A tryptophan in a surface loop marks one end of the binding site on this target, a bacterial xylose isomerase-like TIM barrel domain-containing protein. The site also takes in neighboring helices and strands.

Target sequence: MVPGLTLTLDYTHFTYQGLPDDAIEPLLAHASHFHARAACRGKLQAPLKQNTIDYRRVLRAMKGANYSGFVVLEYVWVDWMGCNEVDNLSETILLRDLLCSSARDA

Starting antibody Fv: VH: QVQLVQSGAEVKKPGSSVKVSCKASGGTIKFYRIGWVRQAPGQGLEWVGSVIPILGYTNYARKFQGRVTITADKSSNIAYMELTSLRFEDTAVYYCARMYLPLIFDSPDYFRYAMDVWGQGTTVTVSS VL: QSALTQPPSASGSPGQSVTISCTGTYNDIGYGNYVSWYQQHAGKVPKLMIFEVSKRPSGVPDRFSGSKSGNTASLTVSGLQAEDEADYYCSSLDSDTFNYVFGGGTKLTVL

Predicted structure:
């Protein structure tokens, strides 16, 4: 690891481009912050029902890598990014509940 | 300050192959996307493809699919673009460019999805 | 063949403003796409002028500005100076194919 280098990992930018979780997972070892939101191929920010990121797997991988950084729920409203299609508050609550449930099981 | 230095000019016959190198100094390519863009004489910029070295993920423009291979050696800080079955129309200057991944580095300049550092270009001439 | 349409030329007098358009489709300009603009002086490598539609890298004068509306991105160069004479290219990531695409380029002449 390069000293002084810190990453915030947001799977959604890779998921948007069609990369599967296992292709993204190696970046966890380099991250000090993690931004979570629901996404799928072609949608940078999607309703949780359409989400393809396996957050239970993500949290297990974090535990296995001894990840001690922050996890931030990052739903935004930005028209030019196409992030204008979900109810941000409702979706943040749903994702929070999923993450909390998944962390207890991990 | 990151710099990208490309291999020298090449003169090739139709049907042959060329492999252009792009070496980074002053920083690593490991956590970036390295894109390849070409420019035929008097023409505009054209996307060829890219690699994300840490992931081994490549993406190629449809026009070049099947003829181009883009690779990276993270340890030597070099990316490569190989184009096979060369045609007269492949005569161009080939640029490599560094692209930020959609990640946050400890840097005030975060150029998501943009080519912020360009190599000097490698002229490839295909002639009989 | 470019996926994005730019006027082939544009011109203005010193001190004036010029806007260069870059028109694409819903999948390359309209839907959540990051648009960048590059300046290329004759015989030189391209230089990033605008990223994320409207943001400027350090060292790029604030007289360069970008915007996007519908399927059209725009680069505005205000207070034109002789050194602004160059070719300008827009670029985006196509959200259907996930390939980068460039406009055909606009030659900006300062009169």
């Amino acid at each position: 690891m390069v000293p002084g280098l810190t990453l915030t990992l947001d799977y959604t930018h890779f998921t948007y481009q069609g990369l599967p979780d296992d292709a993204i997972e190696p970046l966890l070892a380099h991250a000090s912050h993690f931004h979570a939101r629901a996404a799928c191929r072609g949608k940078l920010q999607a309703p949780l029902k359409q989400n393809t990121i396996d957050y239970r797997r993500v949290l297990r991988a974090m535990k296995g890598a001894n990840y001690s950084g922050f996890v931030v729920l990052e739903y935004v409203w930005v028209d030019w990014m196409g992030c204008n299609e979900v109810d941000n508050l409702s979706e943040t609550i749903l994702l929070r509940d999923l993450l909390c449930s998944s962390a207890r099981d991990a | 300050q990151v710099q990208l230095v490309q291999s020298g000019a090449e003169v090739k016959k139709p049907g042959s192959s060329v492999k252009v190198s792009c070496k980074a100094s002053g920083g690593t390519i490991k956590f970036y996307r390295i894109g390849w863009v070409r420019q035929a004489p008097g023409q505009g910029l054209e996307w060829v493809g890219s690699v994300i070295p840490i992931l081994g993920y490549t993406n190629y423009a449809r026009k070049f699919q099947g003829r181009v291979t883009i690779t990276a050696d993270k340890s030597s800080n070099i990316a490569y673009m190989e184009l096979t079955s060369l045609r007269f129309e492949d005569t161009a200057v080939y640029y490599c460019a560094r692209m930020y991944l959609p990640l946050i580095f400890d840097s005030p300049d975060y150029f998501r999805y943009a080519m912020d550092v360009w190599g000097q270009g490698t002229t490839v001439t295909v002639s009989s | 063949q470019s996926a994005l349409t730019q006027p082939p030329s544009a011109s203005g007098s010193p001190g004036q403003s010029v806007t260069i358009s870059c028109t694409g489709t819903y999948n390359d300009i309209g839907y959540g796409n990051y648009v960048s603009w590059y300046q290329q002086h004759a015989g030189k490598v391209p230089k990033l002028m605008i990223f994320e539609v409207s943001k400027r890298p350090s060292g790029v004068p604030d007289r360069f500005s970008g915007s996007k509306s519908g399927n059209t991105a725009s680069l505005t160069v205000s207070g034109l100076q002789a050194e602004d004479e160059a070719d300008y290219y827009c670029s985006s990531l196509d959200s259907d194919t996930f390939n980068y695409v460039f406009g055909g380029g606009t030659k900006l002449t300062v009169l």

All structures and binding outcomes here are computed from modelled interfaces, not measured. Binder residues are marked HC (heavy chain) or LC (light chain) and numbered sequentially along each chain; unmarked residues belong to the target. Each round mutates the baseline, the best design so far, and only an improvement replaces it.

Round 1 mutates HC Phe31 to Leu, HC Leu103 to Trp and HC Phe105 to Leu. All three original residues touch Leu7, within a largely hydrophobic patch that includes Leu5, Leu9, Phe14 and His30. Binding drops, per the model. No reliable pose emerges, so the loss cannot be assigned to one mutation.

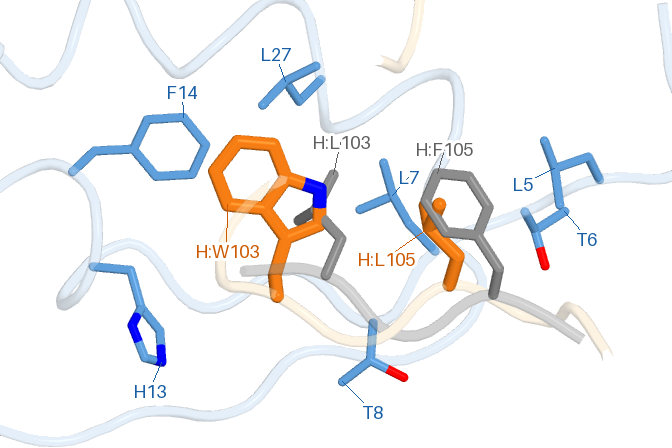
HC Leu103 to Trp and HC Phe105 to Leu near Leu5, Leu7 and Phe14, with old side chains gray, new ones orange and target residues blue. Only one of the repeated predictions is pictured each time, with dashes for its possible hydrogen bonds; some don't hold up in repeat predictions, and the text doesn't count them.

Round 2 changes HC Tyr57, which rests on Leu19 from CDR-H2, to Pro. For this binder, predicted association is disfavored relative to the baseline. Its placement is uncertain, but proline removes the aromatic ring and constrains the backbone, and either could matter.

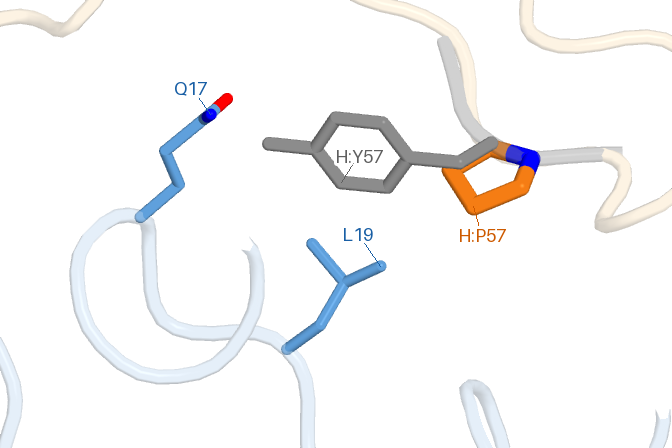
HC Tyr57 to Pro, with Gln17 and Leu19.

Round 3 combines HC Tyr113 to Phe, LC Gly32 to Arg and LC Tyr34 to Phe. HC Tyr113 hydrogen-bonds to His13, while the LC residues meet Trp80 through backbone and side chain, respectively. The set is predicted to leave the binder about equally potent and is not kept. The His13 bond disappears, LC Arg32 bonds to Tyr16 and the Met81 backbone, and LC Phe34 shifts onto Met81. Gains and losses plausibly cancel.

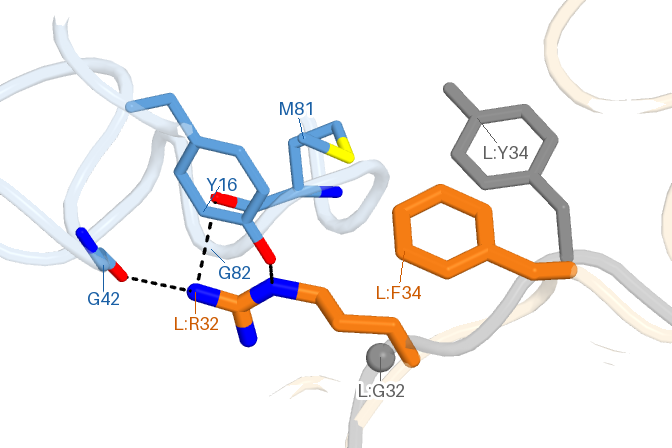
LC Gly32 to Arg and LC Tyr34 to Phe near Tyr16 and Met81, with the old binder overlaid on the new pose.

Round 4 takes HC Asp106 to Thr and LC Phe98 to Asn. The aspartate only grazes Gly4 and Thr6, whereas the phenylalanine lies against Tyr16, Gln17 and Arg41. Under these mutations, predicted affinity goes down. The model finds no dependable pose; losing the well-packed ring is a possible cause.

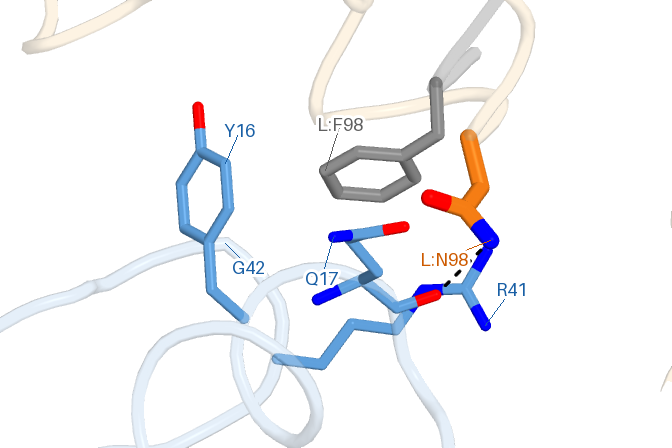
LC Phe98 to Asn, with Tyr16, Gln17 and Arg41.

Round 5 pairs HC Leu103 to Trp with LC Leu93 to Ala. The first leucine contacts Leu7, Leu9 and Phe14; the second has no consistent target contact. Modelled binding falls, again without a trustworthy pose. Sharing HC Trp103 with round 1 suggests that the indole is too bulky here, although it is never tested alone.

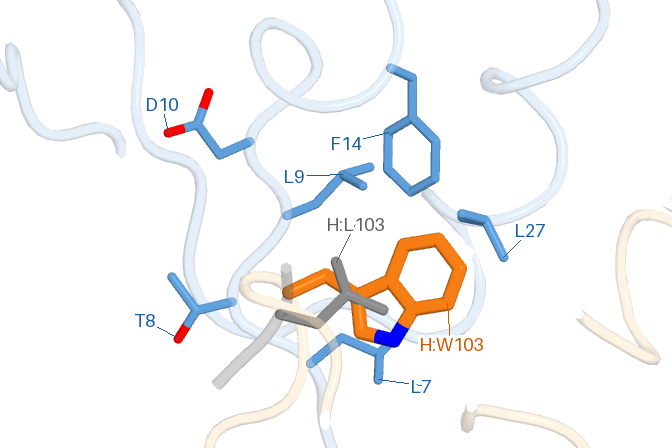
HC Leu103 to Trp, with Leu7, Leu9 and Phe14.

Round 6 mutates HC Ile104 to Tyr and LC Tyr34 to Trp. The isoleucine pairs its backbone with Thr8, and the tyrosine leans on Trp80. Predicted association is favored over the baseline, and both mutations carry forward. HC Tyr104 reaches Leu5 and Leu7, LC Trp34 spans His13, Trp80 and Met81, and LC Tyr31 gains bonds to the Met81 backbone. The larger rings probably bury more surface, though their contributions cannot be separated.

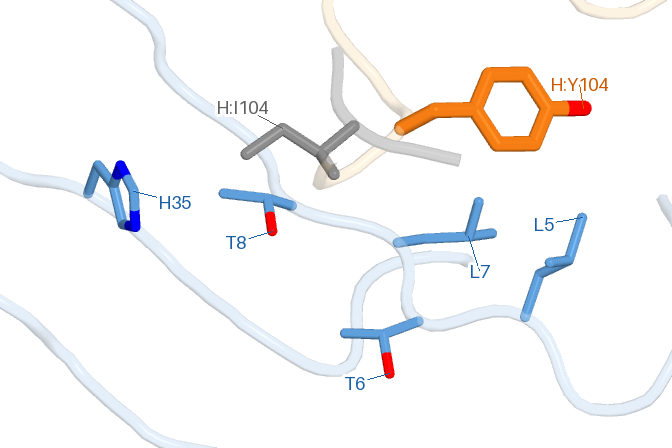
HC Ile104 to Tyr, with Leu5, Leu7, Thr8 and His35.

Round 7 introduces HC Arg33 to Leu, HC Phe105 to Tyr and HC Asp106 to Ser. In the baseline, the arginine bonds to Gln17, the phenylalanine skims Thr6 and Thr8, and the aspartate has no stable partner. The trio is predicted to make the binder more potent, and all three are kept. HC Leu33 makes no lasting contact, HC Tyr105 covers Leu5 and Leu7, and HC Ser106 bonds to the backbones of Gly4 and Thr6. HC Tyr104 now sits by Thr8 and His35. Closer pairing of CDR-H3 with the target strand may outweigh the lost Gln17 bond.

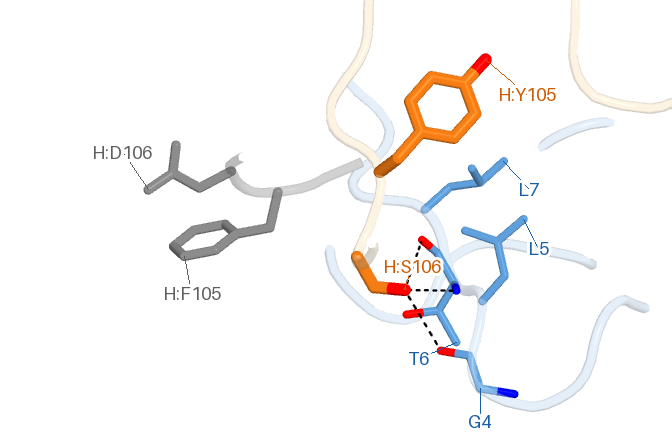
HC Phe105 to Tyr and HC Asp106 to Ser beside Gly4 through Leu7, with the old binder overlaid on the new pose.

Round 8 changes HC Ser106 to Pro, LC Tyr31 to Leu and LC Phe98 to Leu. The serine bonds to Gly4 and Thr6, the tyrosine engages Tyr16, Gly42 and Met81, and the phenylalanine contacts Tyr16, Gln17 and Arg41. Computed affinity goes down sharply. Proline, lacking an amide hydrogen and a hydroxyl, merely touches Leu5 and Thr6. LC Leu31 loses Met81, and LC Leu98 scarcely reaches Gln17. Weakening several anchors together probably explains the large loss.

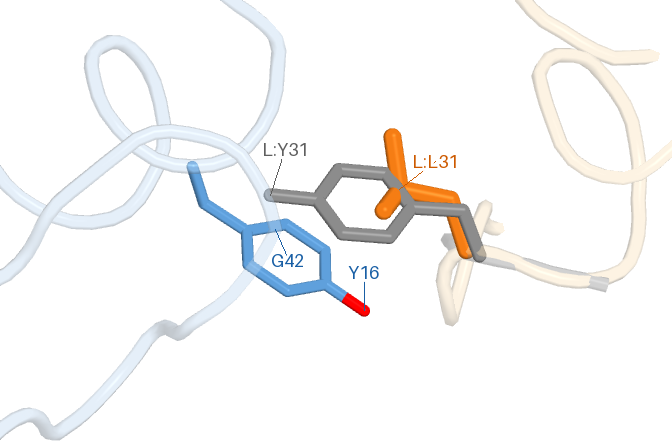
LC Tyr31 to Leu near Tyr16 and Gly42, with the old binder overlaid on the new pose.

Round 9 tries LC Asp96 to Phe, at a position that just brushes Arg41. Binding declines, per the model. The ring gains no real contact, and LC Trp34 slips from His13 and Trp80 toward Tyr16. That shift, or the loss of a negative charge near Arg41, may be responsible.

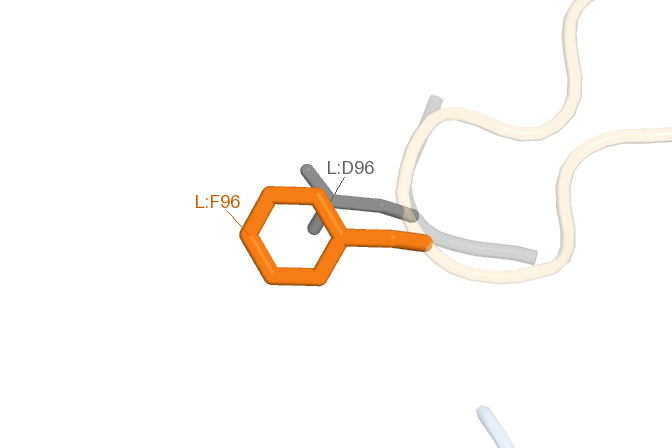
LC Asp96 to Phe, with no target residue near enough to draw.

Round 10 mutates LC Ser95, which hydrogen-bonds to Tyr16, to Thr. For this variant, modelled association is less favorable than the baseline's. Threonine touches Tyr16 without the bond, suggesting that its extra methyl group disturbs the local geometry.

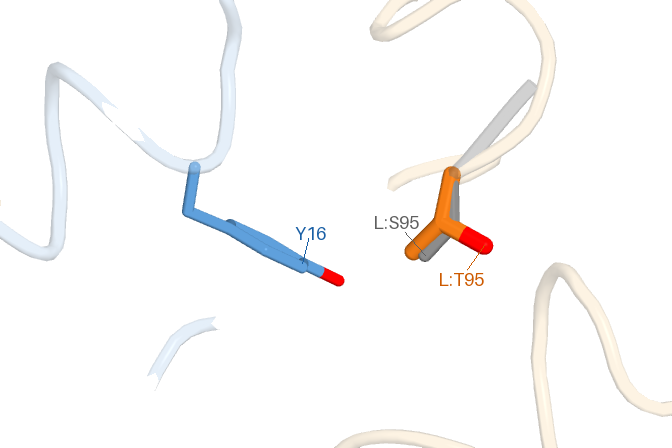
LC Ser95 to Thr beside Tyr16.

Round 11 changes HC Tyr104 to Ser, replacing a residue that pairs with the Thr8 backbone and contacts His35. The binder is predicted to be about equally potent, so the tyrosine stays. Serine makes no persistent contact, HC Tyr105 and HC Ser106 loosen, and HC Ile54 gains Leu27. The contacts do not readily explain this tolerance, but the ring appears dispensable.

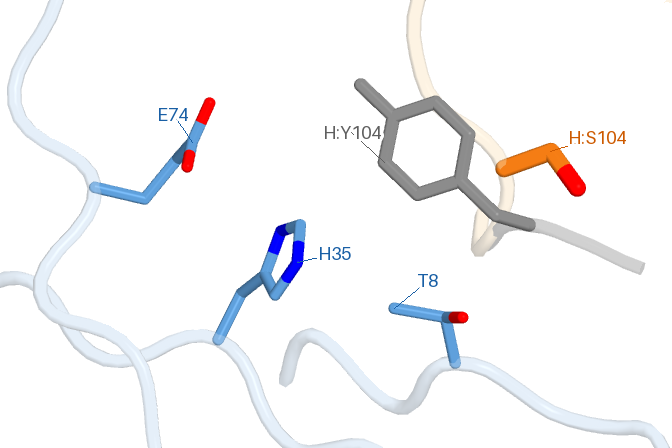
HC Tyr104 to Ser, with Thr8, His35 and Glu74.

Round 12 combines HC Leu55 to Lys, HC Tyr105 to Leu and LC Tyr31 to Arg. The original residues cover, in turn, Pro26 and Leu27, Leu5 and Leu7, and Tyr16 and Met81. With these mutations, predicted affinity decreases. HC Lys55 forms a salt bridge with Asp22 but leaves Pro26 and Leu27, HC Leu105 keeps its partners, and LC Arg31 loses Tyr16. An exposed salt bridge may not repay the lost packing.

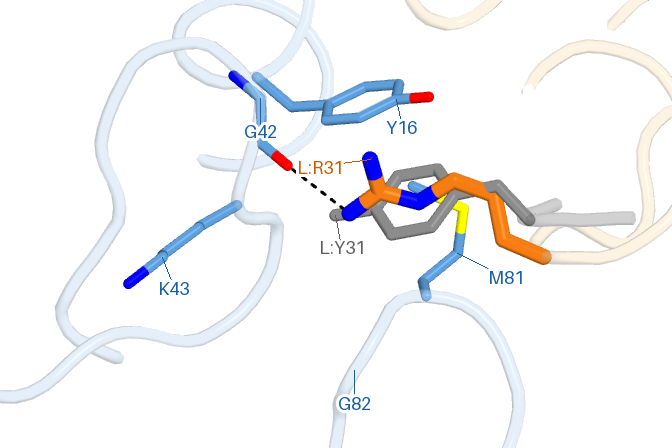
LC Tyr31 to Arg, with Tyr16, Gly42 and Met81.

Round 13 takes HC Tyr104 to Asn and LC Asn33 to Phe. The former lies against Thr8 and His35, the latter against Trp80. Modelled binding drops steeply. HC Asn104 hardly meets Thr8, and although LC Phe33 still touches Trp80, its neighbor LC Trp34 loses His13 and Trp80. Since serine is tolerated at HC 104, crowding by LC Phe33 is the likelier, though unproven, cause.

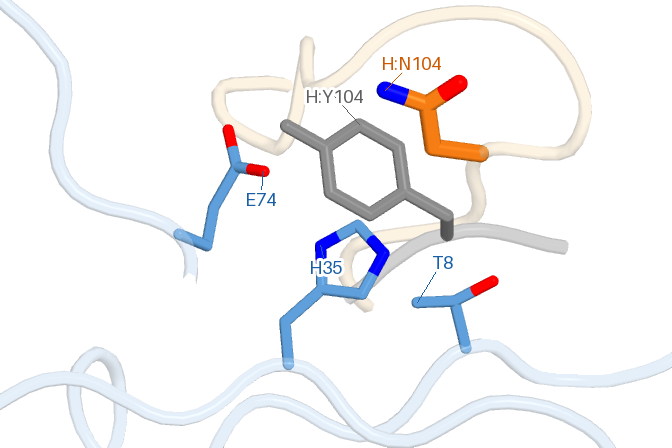
HC Tyr104 to Asn, with Thr8, His35 and Glu74.

Round 14 mutates HC Phe31, now touching only His30, to Leu. Predicted association is favored over the baseline, and the leucine is kept. It reaches Leu5 and Leu7 as well as His30, while HC Lys30 and HC Tyr32 join the interface, although some CDR-H3 contacts lapse. The smaller side chain seems to let CDR-H1 settle closer. This mutation also appears in round 1, a reminder that a losing combination says little about each member.

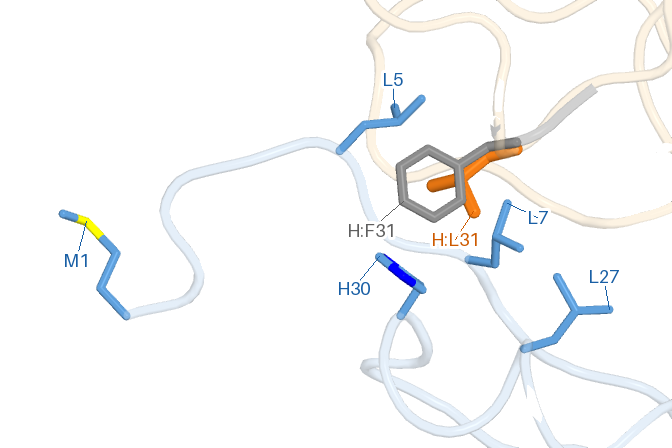
HC Phe31 to Leu among Leu5, Leu7, Leu27 and His30.

Round 15 reverts HC Tyr104 to Ile and HC Ser106 to Asp, at positions paired with Thr8 and Thr6. The model predicts a far less potent binder. Both backbone pairings survive, but the His35 contact and the serine's additional bond to the Thr6 backbone vanish, and CDR-H1 loses its newly gained neighboring contacts. Aspartate's side chain cannot donate to a carbonyl and is costly to bury, making it a plausible cause, though isoleucine may contribute.

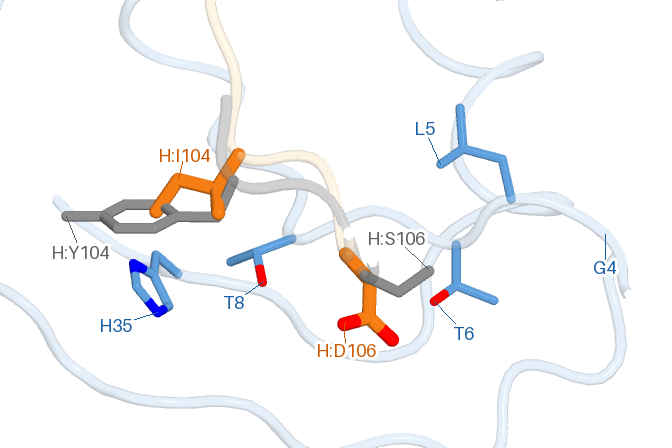
HC Tyr104 to Ile and HC Ser106 to Asp, with Thr6, Thr8 and His35.

Round 16 changes HC Tyr57, which now bonds to Gln17 besides touching Leu19, to Phe. Under this mutation, computed affinity holds steady, and the baseline stands. Phenylalanine keeps Leu19 but loses the bond. Together with round 2, this suggests that the ring matters more than the hydroxyl.

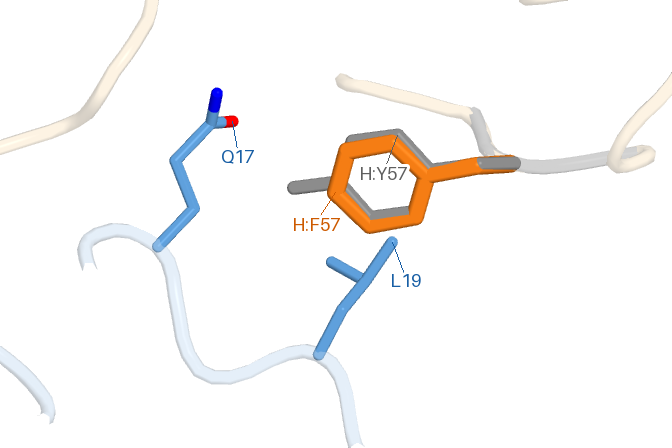
HC Tyr57 to Phe, with Gln17 and Leu19.

Round 17 tries HC Leu103 to Pro and HC Tyr105 to Phe. The leucine contacts Asp10 and Phe14, the tyrosine Leu5 and Leu7. Binding falls greatly, per the model. HC Pro103 trades its partners for His13, and HC Phe105 retains only Leu7. Proline may distort CDR-H3 while uncovering Phe14, but neither mutation is isolated.

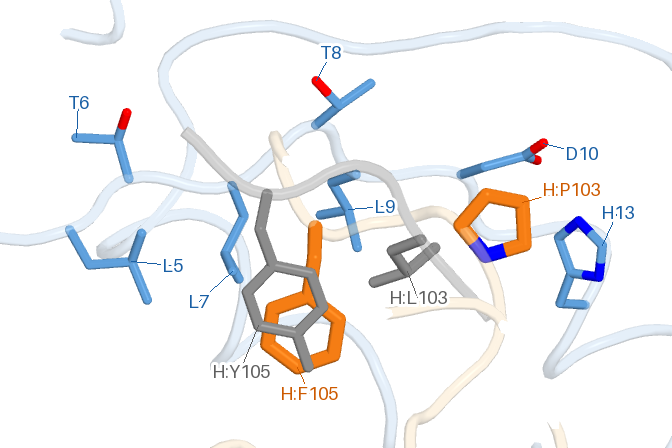
HC Leu103 to Pro and HC Tyr105 to Phe beside Leu5 through Asp10 and His13.

The best design is that of round 14, carrying HC Leu31, Leu33, Tyr104, Tyr105 and Ser106, plus LC Trp34. It is predicted to bind far better than the start, with moderate confidence in the modelled interface.

Final sequence: VH: QVQLVQSGAEVKKPGSSVKVSCKASGGTIKLYLIGWVRQAPGQGLEWVGSVIPILGYTNYARKFQGRVTITADKSSNIAYMELTSLRFEDTAVYYCARMYLPLYYSSPDYFRYAMDVWGQGTTVTVSS VL: QSALTQPPSASGSPGQSVTISCTGTYNDIGYGNWVSWYQQHAGKVPKLMIFEVSKRPSGVPDRFSGSKSGNTASLTVSGLQAEDEADYYCSSLDSDTFNYVFGGGTKLTVL

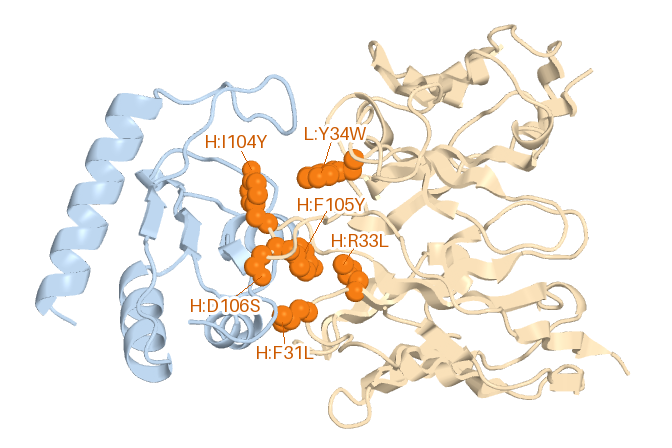
The final complex, with the target pale blue, the binder pale orange and side chains that differ from the start as orange spheres.

Against this target, the predictions favor a CDR-H3 that pairs its backbone with Thr6 and Thr8, with a small, neutral hydrogen-bond donor at HC 106 and some latitude at HC 104. They favor hydrophobic cover around that strand: leucine at HC 31 and tyrosine at HC 105 over Leu5 and Leu7, leucine at HC 103 on Phe14, leucine at HC 55 on Pro26 and Leu27, and an aromatic ring at HC 57 on Leu19. Across the site, the favored design places LC Tyr31, Trp34 and Phe98 around Tyr16, Trp80 and Met81, and keeps small polar residues at LC 33, 95 and 96.

The predictions discourage proline at HC 57, threonine at LC 95 and phenylalanine at LC 96. Less certainly, since these changes come only in combinations, they argue against proline at HC 103 or 106, excess bulk at HC 103 or LC 33, a return to aspartate at HC 106, and giving up packed hydrophobic side chains for charged ones.